# Nanobody replacements against HypC

The nanobody covers a largely nonpolar patch of HypC, formed by several strands and their neighbouring loops, with a glutamate and a histidine among the hydrophobic side chains. HypC is a bacterial hydrogenase isoenzymes formation protein.

Target sequence: MCLAVPGEIISISGEDALTRTGQVRYGGSVREACLAFVPEAAVGDYILVHAGVAISVLQEDAAQRTFRALEDLK

Starting nanobody: QVQLVESGGGSVQAGGSLRLSCAASGRTSSLDSMAWFRQAPGKERENVAVILLELGPTYYAESVKGRFTISRDNAKNTVYLQMNSLKPEDTAVYYCAALEASDDPNFAEENFQYWGQGTQVTVSS

Modelled complex:
Amino acid sequence: MCLAVPGEIISISGEDALTRTGQVRYGGSVREACLAFVPEAAVGDYILVHAGVAISVLQEDAAQRTFRALEDLK
Amino acid sequence: QVQLVESGGGSVQAGGSLRLSCAASGRTSSLDSMAWFRQAPGKERENVAVILLELGPTYYAESVKGRFTISRDNAKNTVYLQMNSLKPEDTAVYYCAALEASDDPNFAEENFQYWGQGTQVTVSS
Repeated sequence: MCLAVPGEIISISGEDALTRTGQVRYGGSVREACLAFVPEAAVGDYILVHAGVAISVLQEDAAQRTFRALEDLK
Repeated sequence: QVQLVESGGGSVQAGGSLRLSCAASGRTSSLDSMAWFRQAPGKERENVAVILLELGPTYYAESVKGRFTISRDNAKNTVYLQMNSLKPEDTAVYYCAALEASDDPNFAEENFQYWGQGTQVTVSS
């Protein structure tokens, strides 16, 4: 079981709810993720991504703790 | 190869409930998600619900939110659709579908790789 990776939504594409996608920033890289399972998510939100699919929207303080931990690994 | 078998369809009065089951067999470890679709007479087939088998997130079409629940068993090779507060508009053939894991997942109907033969649900007023 892979861990979900946190990222920030920087843009959203697609009109169909089931096929909505977003460009998601993970520190220095951006990758596309499926947003169908987080219909409430908007640009600027932080999400957890597993295997290319966003599975939850992070609360603001949880996202900041996750990013701080990732920065400490540098 | 994966085979999908639906069961649990039938006739019910409006306001009633039914529970559909879809059993997957074969090389099921490759599956990432399973879904329910439905096709009413004279209409295009539409998605009803999707579940991600590993972690459990779900998606529902707006027309069924709050009334239908998709779930999976512990082995993650059988999914269920609990249908409550049924309306005549829910009358359709319900199909189970499955999608293998991919680097670039897409849940559009045409990307689902495995399909059951369907089970009829009829809701009378």

Every structure and binding verdict here is computed, and none is measured. Residues are numbered sequentially along each chain, not by an antibody scheme. All replacements are in the binder, and each round is compared with the current lead, initially the starting nanobody.

## Round 1: L55->S + P105->S

Binder L55 in CDR2 rests against target H50 and I55, while P105 in CDR3 lies on target G52 and V53. The double serine is predicted to be severely damaging. No reliable pose emerges, perhaps because small polar side chains give up nonpolar contact in both loops.

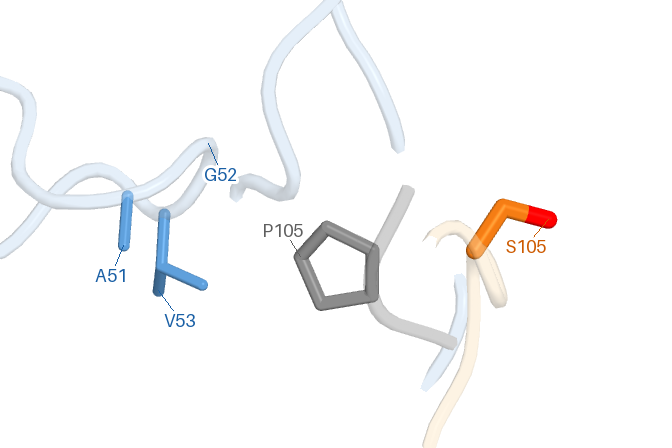
P105->S overlaid on the earlier pose near target A51, G52 and V53, with the old side chain gray, the new one orange and the target blue. Each close-up shows one of several predicted models, with close polar atoms joined by dashes; the discussion ignores those that don't recur across predictions.

## Round 2: Y59->I + P105->L

In CDR2, Y59 covers target A17, L18 and F37; P105 meets target G52 and V53. This variant scores far below the current lead and cannot be placed with confidence. Both newcomers are hydrophobic, so ring shape may matter more than nonpolar character alone.

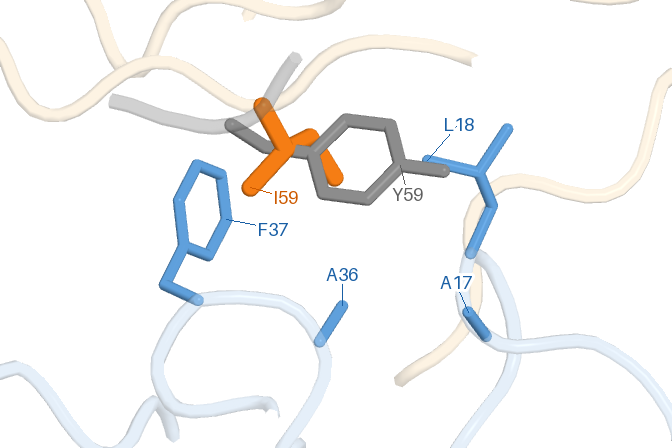
Y59->I beside target A17, L18, A36 and F37.

## Round 3: T58->D + F107->I

T58 in CDR2 only grazes target F37, whereas F107 in CDR3 sits among target L18, C34, F37 and V53. The calculation strongly disfavors the pair. The pose is uncertain; either losing the broad aromatic ring or adding charge near a nonpolar surface could be responsible.

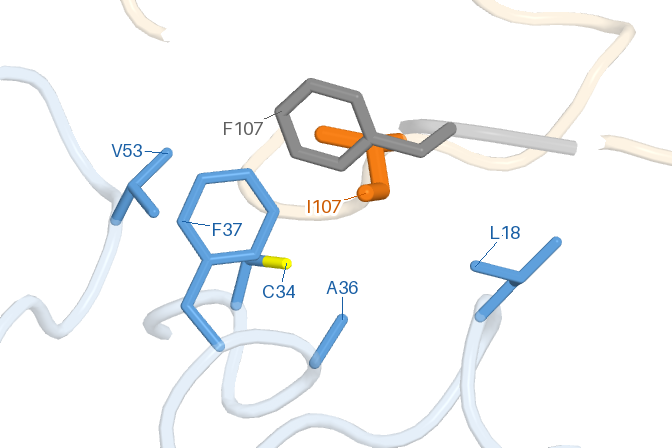
F107->I among target L18, C34, A36, F37 and V53.

## Round 4: S102->R + P105->Q

S102 in CDR3 brushes target A51, close to where P105 meets target G52 and V53. The result is inferior by the score. No dependable complex is obtained, and long polar side chains plausibly suit these small nonpolar neighbours poorly.

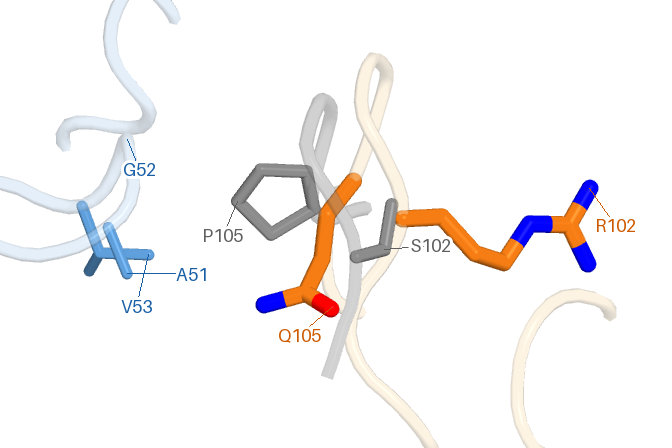
P105->Q and S102->R near target A51, G52 and V53.

## Round 5: T58->L + S102->V

Both old residues are peripheral, with T58 just reaching target F37 and S102 just reaching target A51. Together the replacements are predicted to be highly damaging. The binder has no convincing placement, which such faint original contacts do not explain.

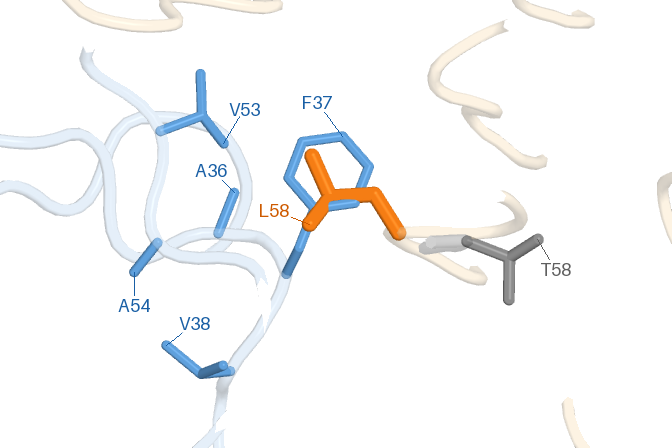
T58->L overlaid on the earlier pose, with target A36, F37, V38, V53 and A54.

## Round 6: L52->F + P57->I

These CDR2 residues share target F37, with L52 also touching target V53 and P57 touching target I55. The variant falls far below the current lead by the score. Its pose is unresolved. Phenylalanine may crowd the site, though the isoleucine could also contribute.

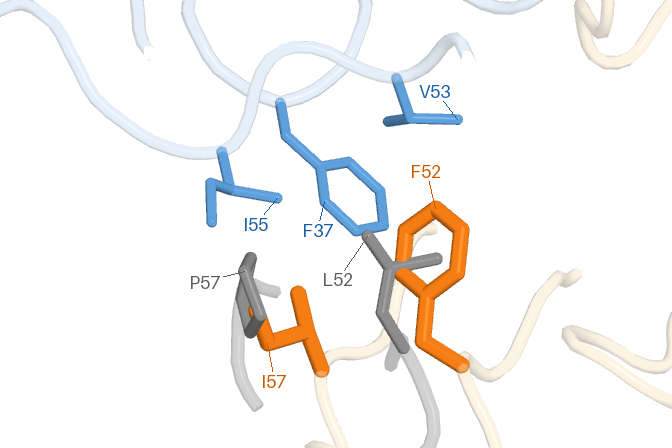
L52->F and P57->I beside target F37, V53 and I55.

## Round 7: P105->A + A108->S

P105 lies against target G52 and V53, and A108 in CDR3 skims target T19. The pair is heavily disfavored by the calculation, with no trustworthy pose. Small, large, polar and nonpolar substitutes for P105 have now all accompanied losses. Proline's backbone restraint may shape the loop, although it is never replaced alone.

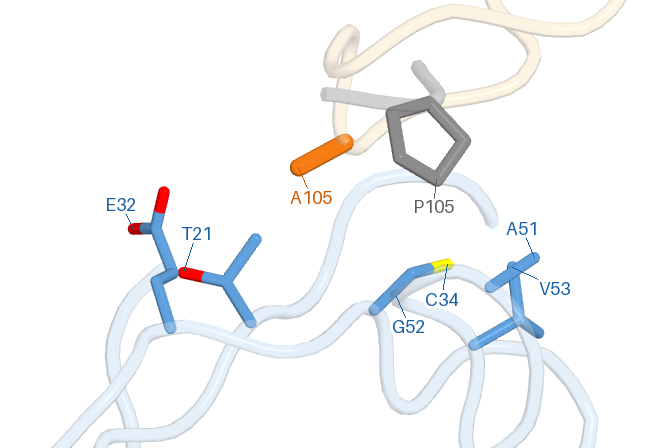
P105->A overlaid on the earlier pose, with target T21, E32, C34, A51, G52 and V53.

## Round 8: D32->L + P57->L

Binder D32 in CDR1 has no stable contact, and P57 touches target F37 and I55. The combination is predicted to be advantageous and becomes the current lead.

Binder L32 now grazes target V53, L57 leans on target I55, and binder V50 gains contact with target L18. Removing a charge beside the nonpolar patch may help, as may freeing the CDR2 backbone; the two effects cannot be separated.

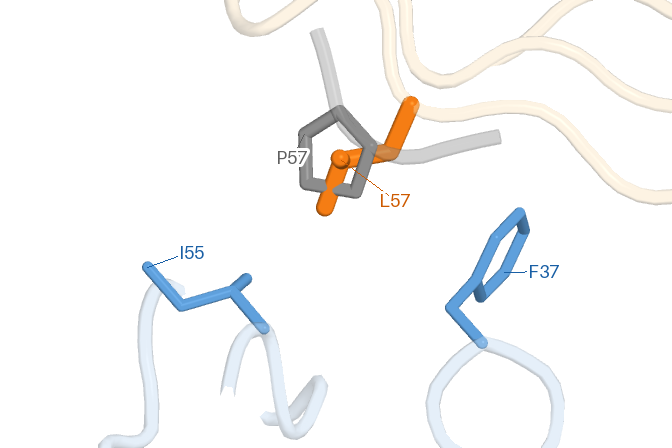
P57->L next to target F37 and I55.

## Round 9: N106->K + A108->G

N106 and A108, flanking F107 in CDR3, each touch target T19 only lightly. The new design is superior by the score, so both replacements carry forward into the current lead.

K106 makes firmer contact with target T19, G108 skims target L18 and T19, and F107 gains a backbone-to-backbone hydrogen bond with target L18. Lysine's long carbon chain and glycine's flexibility may together let the loop settle closer.

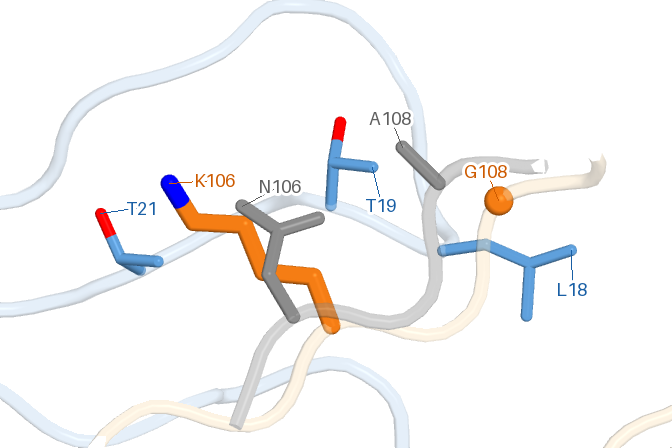
N106->K and A108->G near target L18, T19 and T21.

## Round 10: L55->I + L99->R

Binder L55 contacts target H50 and I55, while L99 in CDR3 makes no lasting contact. This design scores below the current lead.

The new isoleucine keeps target I55 but loses H50, and R99 stays off the target. Binder P105 trades target G52 for T21 and E32, L57 reaches target F37, and D104 moves away from the like charge of target E32. These mixed shifts offer no clear cause.

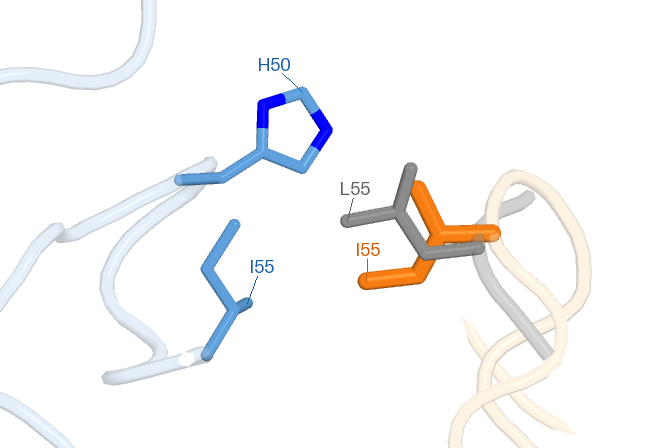
Binder L55->I beside target H50 and I55.

## Round 11: D103->T + N111->L

Within CDR3, D103 brushes target G52 and N111 brushes target T19. The calculation disfavors the pair by a wide margin and finds no reliable pose. The contacts do not account for this; the old polar residues might support the loop's own shape.

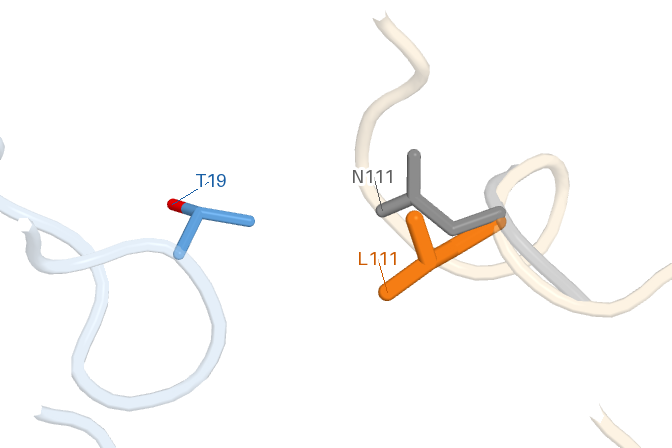
N111->L overlaid on the earlier pose near target T19.

## Round 12: V50->Y + F107->W

Binder V50 in CDR2 touches target F37. F107 nestles among target L18, C34, F37 and V53, with its backbone bonded to L18. Enlarging both is predicted to be very damaging. No confident placement survives, suggesting too little room around target F37 for the combined bulk.

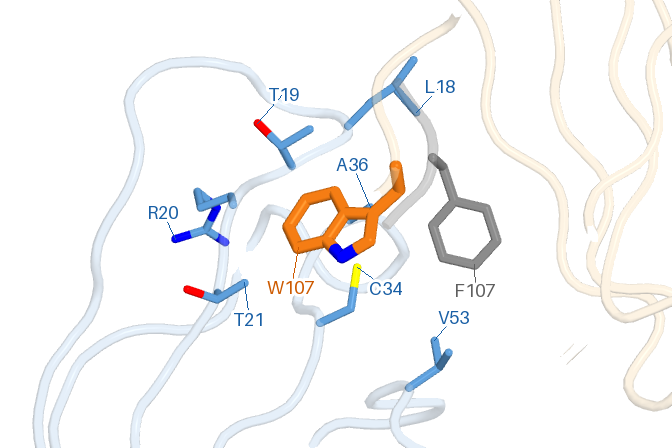
F107->W overlaid on the earlier pose, with target L18, T19, R20, T21, C34, A36 and V53.

## Round 13: L57->P + K106->F

L57, which rests on target I55, returns to proline, and K106, which rests on target T19, becomes aromatic. The variant is far inferior by the score, and its pose is uncertain. Proline at 57 supports a pose in the starting design, so suspicion leans toward the rigid ring at 106, without proof.

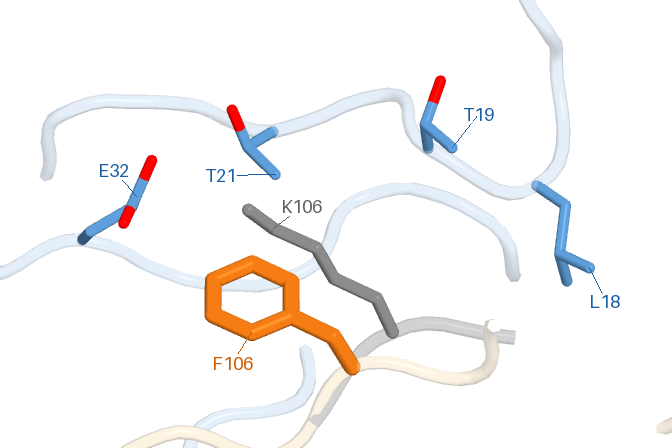
K106->F near target L18, T19, T21 and E32.

## Round 14: Y59->F + G108->H

Y59 spans target A17, L18 and F37, and G108 lightly touches target L18 and T19. The calculation disfavors this combination.

F59 retains those neighbours and adds target A36, H108 settles on target T19, and K106 forms a salt bridge with target E32. However, the F107 backbone bond to target L18 disappears. A bulky residue at 108 may displace the loop, at a cost the new contacts do not repay.

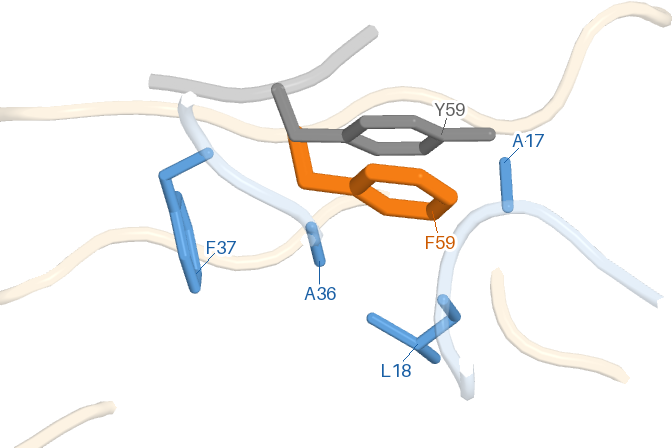
Y59->F beside target A17, L18, A36 and F37.

## Round 15: L52->E + D103->E

Binder L52 lies against target F37 and V53, while D103 just reaches target G52. The variant comes in below the current lead by the score.

E52 keeps target F37 but loses V53, E103 skims target A51 and G52, and L57 picks up target F37. A carboxylate in place of leucine on this nonpolar surface is the likelier cost.

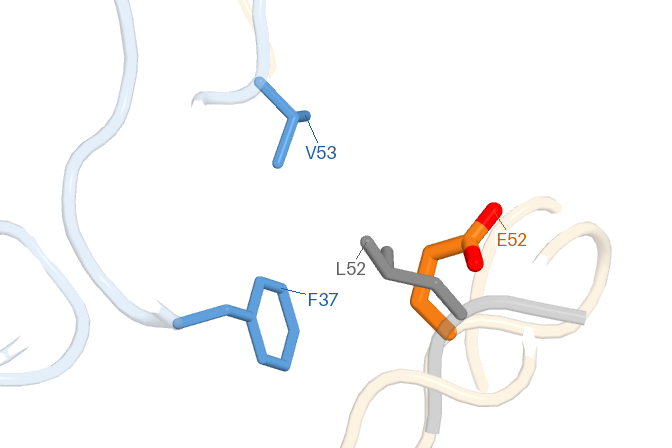
L52->E next to target F37 and V53.

## Round 16: L57->W + F107->Y

L57 contacts target I55, and F107 occupies its site among target L18, C34, F37 and V53. These replacements are predicted to be strongly damaging, leaving no dependable pose. Tyrosine's hydroxyl may be hard to bury there, and tryptophan may be oversized at 57.

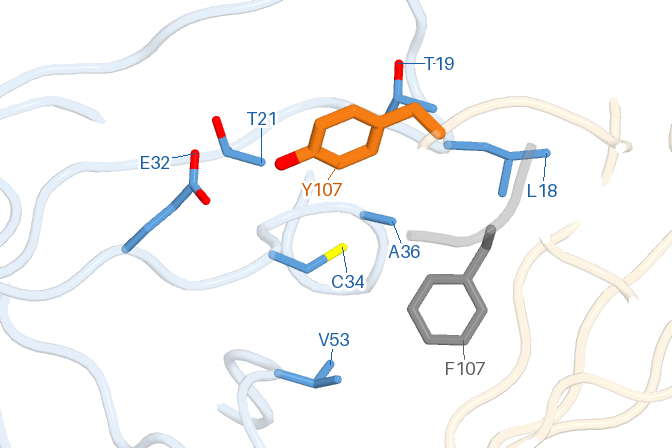
F107->Y overlaid on the earlier pose, with target L18, T19, T21, E32, C34, A36 and V53.

## Round 17: F107->V + N111->L

F107 bridges target L18, C34, F37 and V53; N111 scarcely reaches target T19. The design scores far below the current lead and cannot be confidently placed. Valine probably underfills the site, but N111->L also features in the loss in round 11, so blame is uncertain.

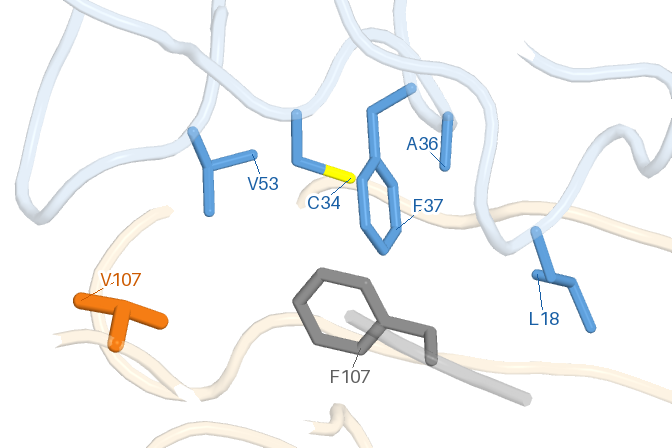
F107->V overlaid on the earlier pose, with target L18, C34, A36, F37 and V53.

## Round 18: L57->V + F107->L

L57 rests on target I55, while F107 combines its nonpolar contacts with the backbone bond to target L18. Shrinking both is sharply disfavored by the calculation.

V57 touches target F37 and I55. L107 retains target C34 and F37 but loses V53 and L18, including the hydrogen bond. With the earlier variants, this suggests a site closely matched to phenylalanine's size, flatness and lack of polarity.

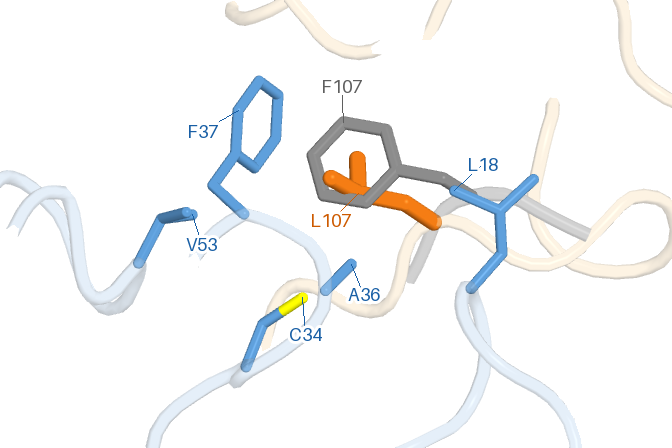
F107->L among target L18, C34, A36, F37 and V53.

## Round 19: L57->H + A101->Y

L57 makes nonpolar contact with target I55, and A101 in CDR3 has no persistent partner. The pair is favored by the calculation and becomes the current lead.

H57 stays against target I55 and adds a hydrogen bond to its backbone. Y101 reaches target A51, and K106 forms a salt bridge with target E32. The gain plausibly comes from extending the interface while preserving its centre, though neither replacement is tested alone.

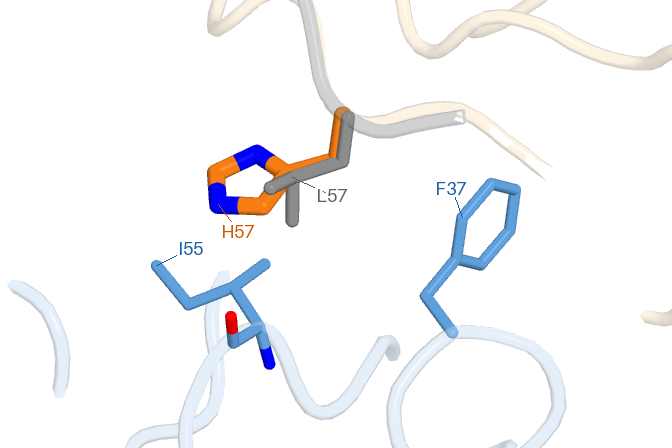
L57->H beside target F37 and I55.

## The resulting design

The round 19 design is the best overall, carrying D32->L + L57->H + A101->Y + N106->K + A108->G, where position 57 began as proline. It scores far above the start, and its predicted interface is moderately confident.

Final nanobody: QVQLVESGGGSVQAGGSLRLSCAASGRTSSLLSMAWFRQAPGKERENVAVILLELGHTYYAESVKGRFTISRDNAKNTVYLQMNSLKPEDTAVYYCAALEYSDDPKFGEENFQYWGQGTQVTVSS

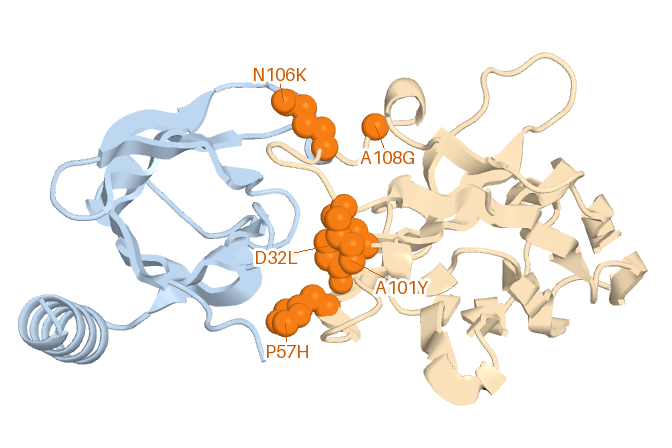
The whole final complex, with the target pale blue, the binder pale orange and side chains that differ from the start as orange spheres.

## What HypC wants from a binder

The predictions favor a closely fitted nonpolar centre. Binder F107 sits among target L18, C34, F37 and V53, with P105 on target G52 and V53. Binder V50 and L52 supply modest aliphatic side chains against target F37, Y59 lays a ring across target A17, L18 and F37, and framework N47 adjoins target L18.

Around that centre, they favor specific polar pairings: the F107 backbone with target L18, alongside a glycine at 108; H57 with the backbone of target I55; and K106 with target E32. In the final model, binder E54 also hydrogen-bonds to target H50, which binder L55 touches, and Y101 extends coverage to target A51. Binder D104 remains near the like charge of target E32 and is untested.

The calculations argue against replacing F107 or P105, putting charge or extra bulk at binder 52, and placing bulky rings at binder 50, 106 or 108. Even peripheral replacements can accompany large predicted losses. Since every round changes two residues, these single-position preferences remain inferences.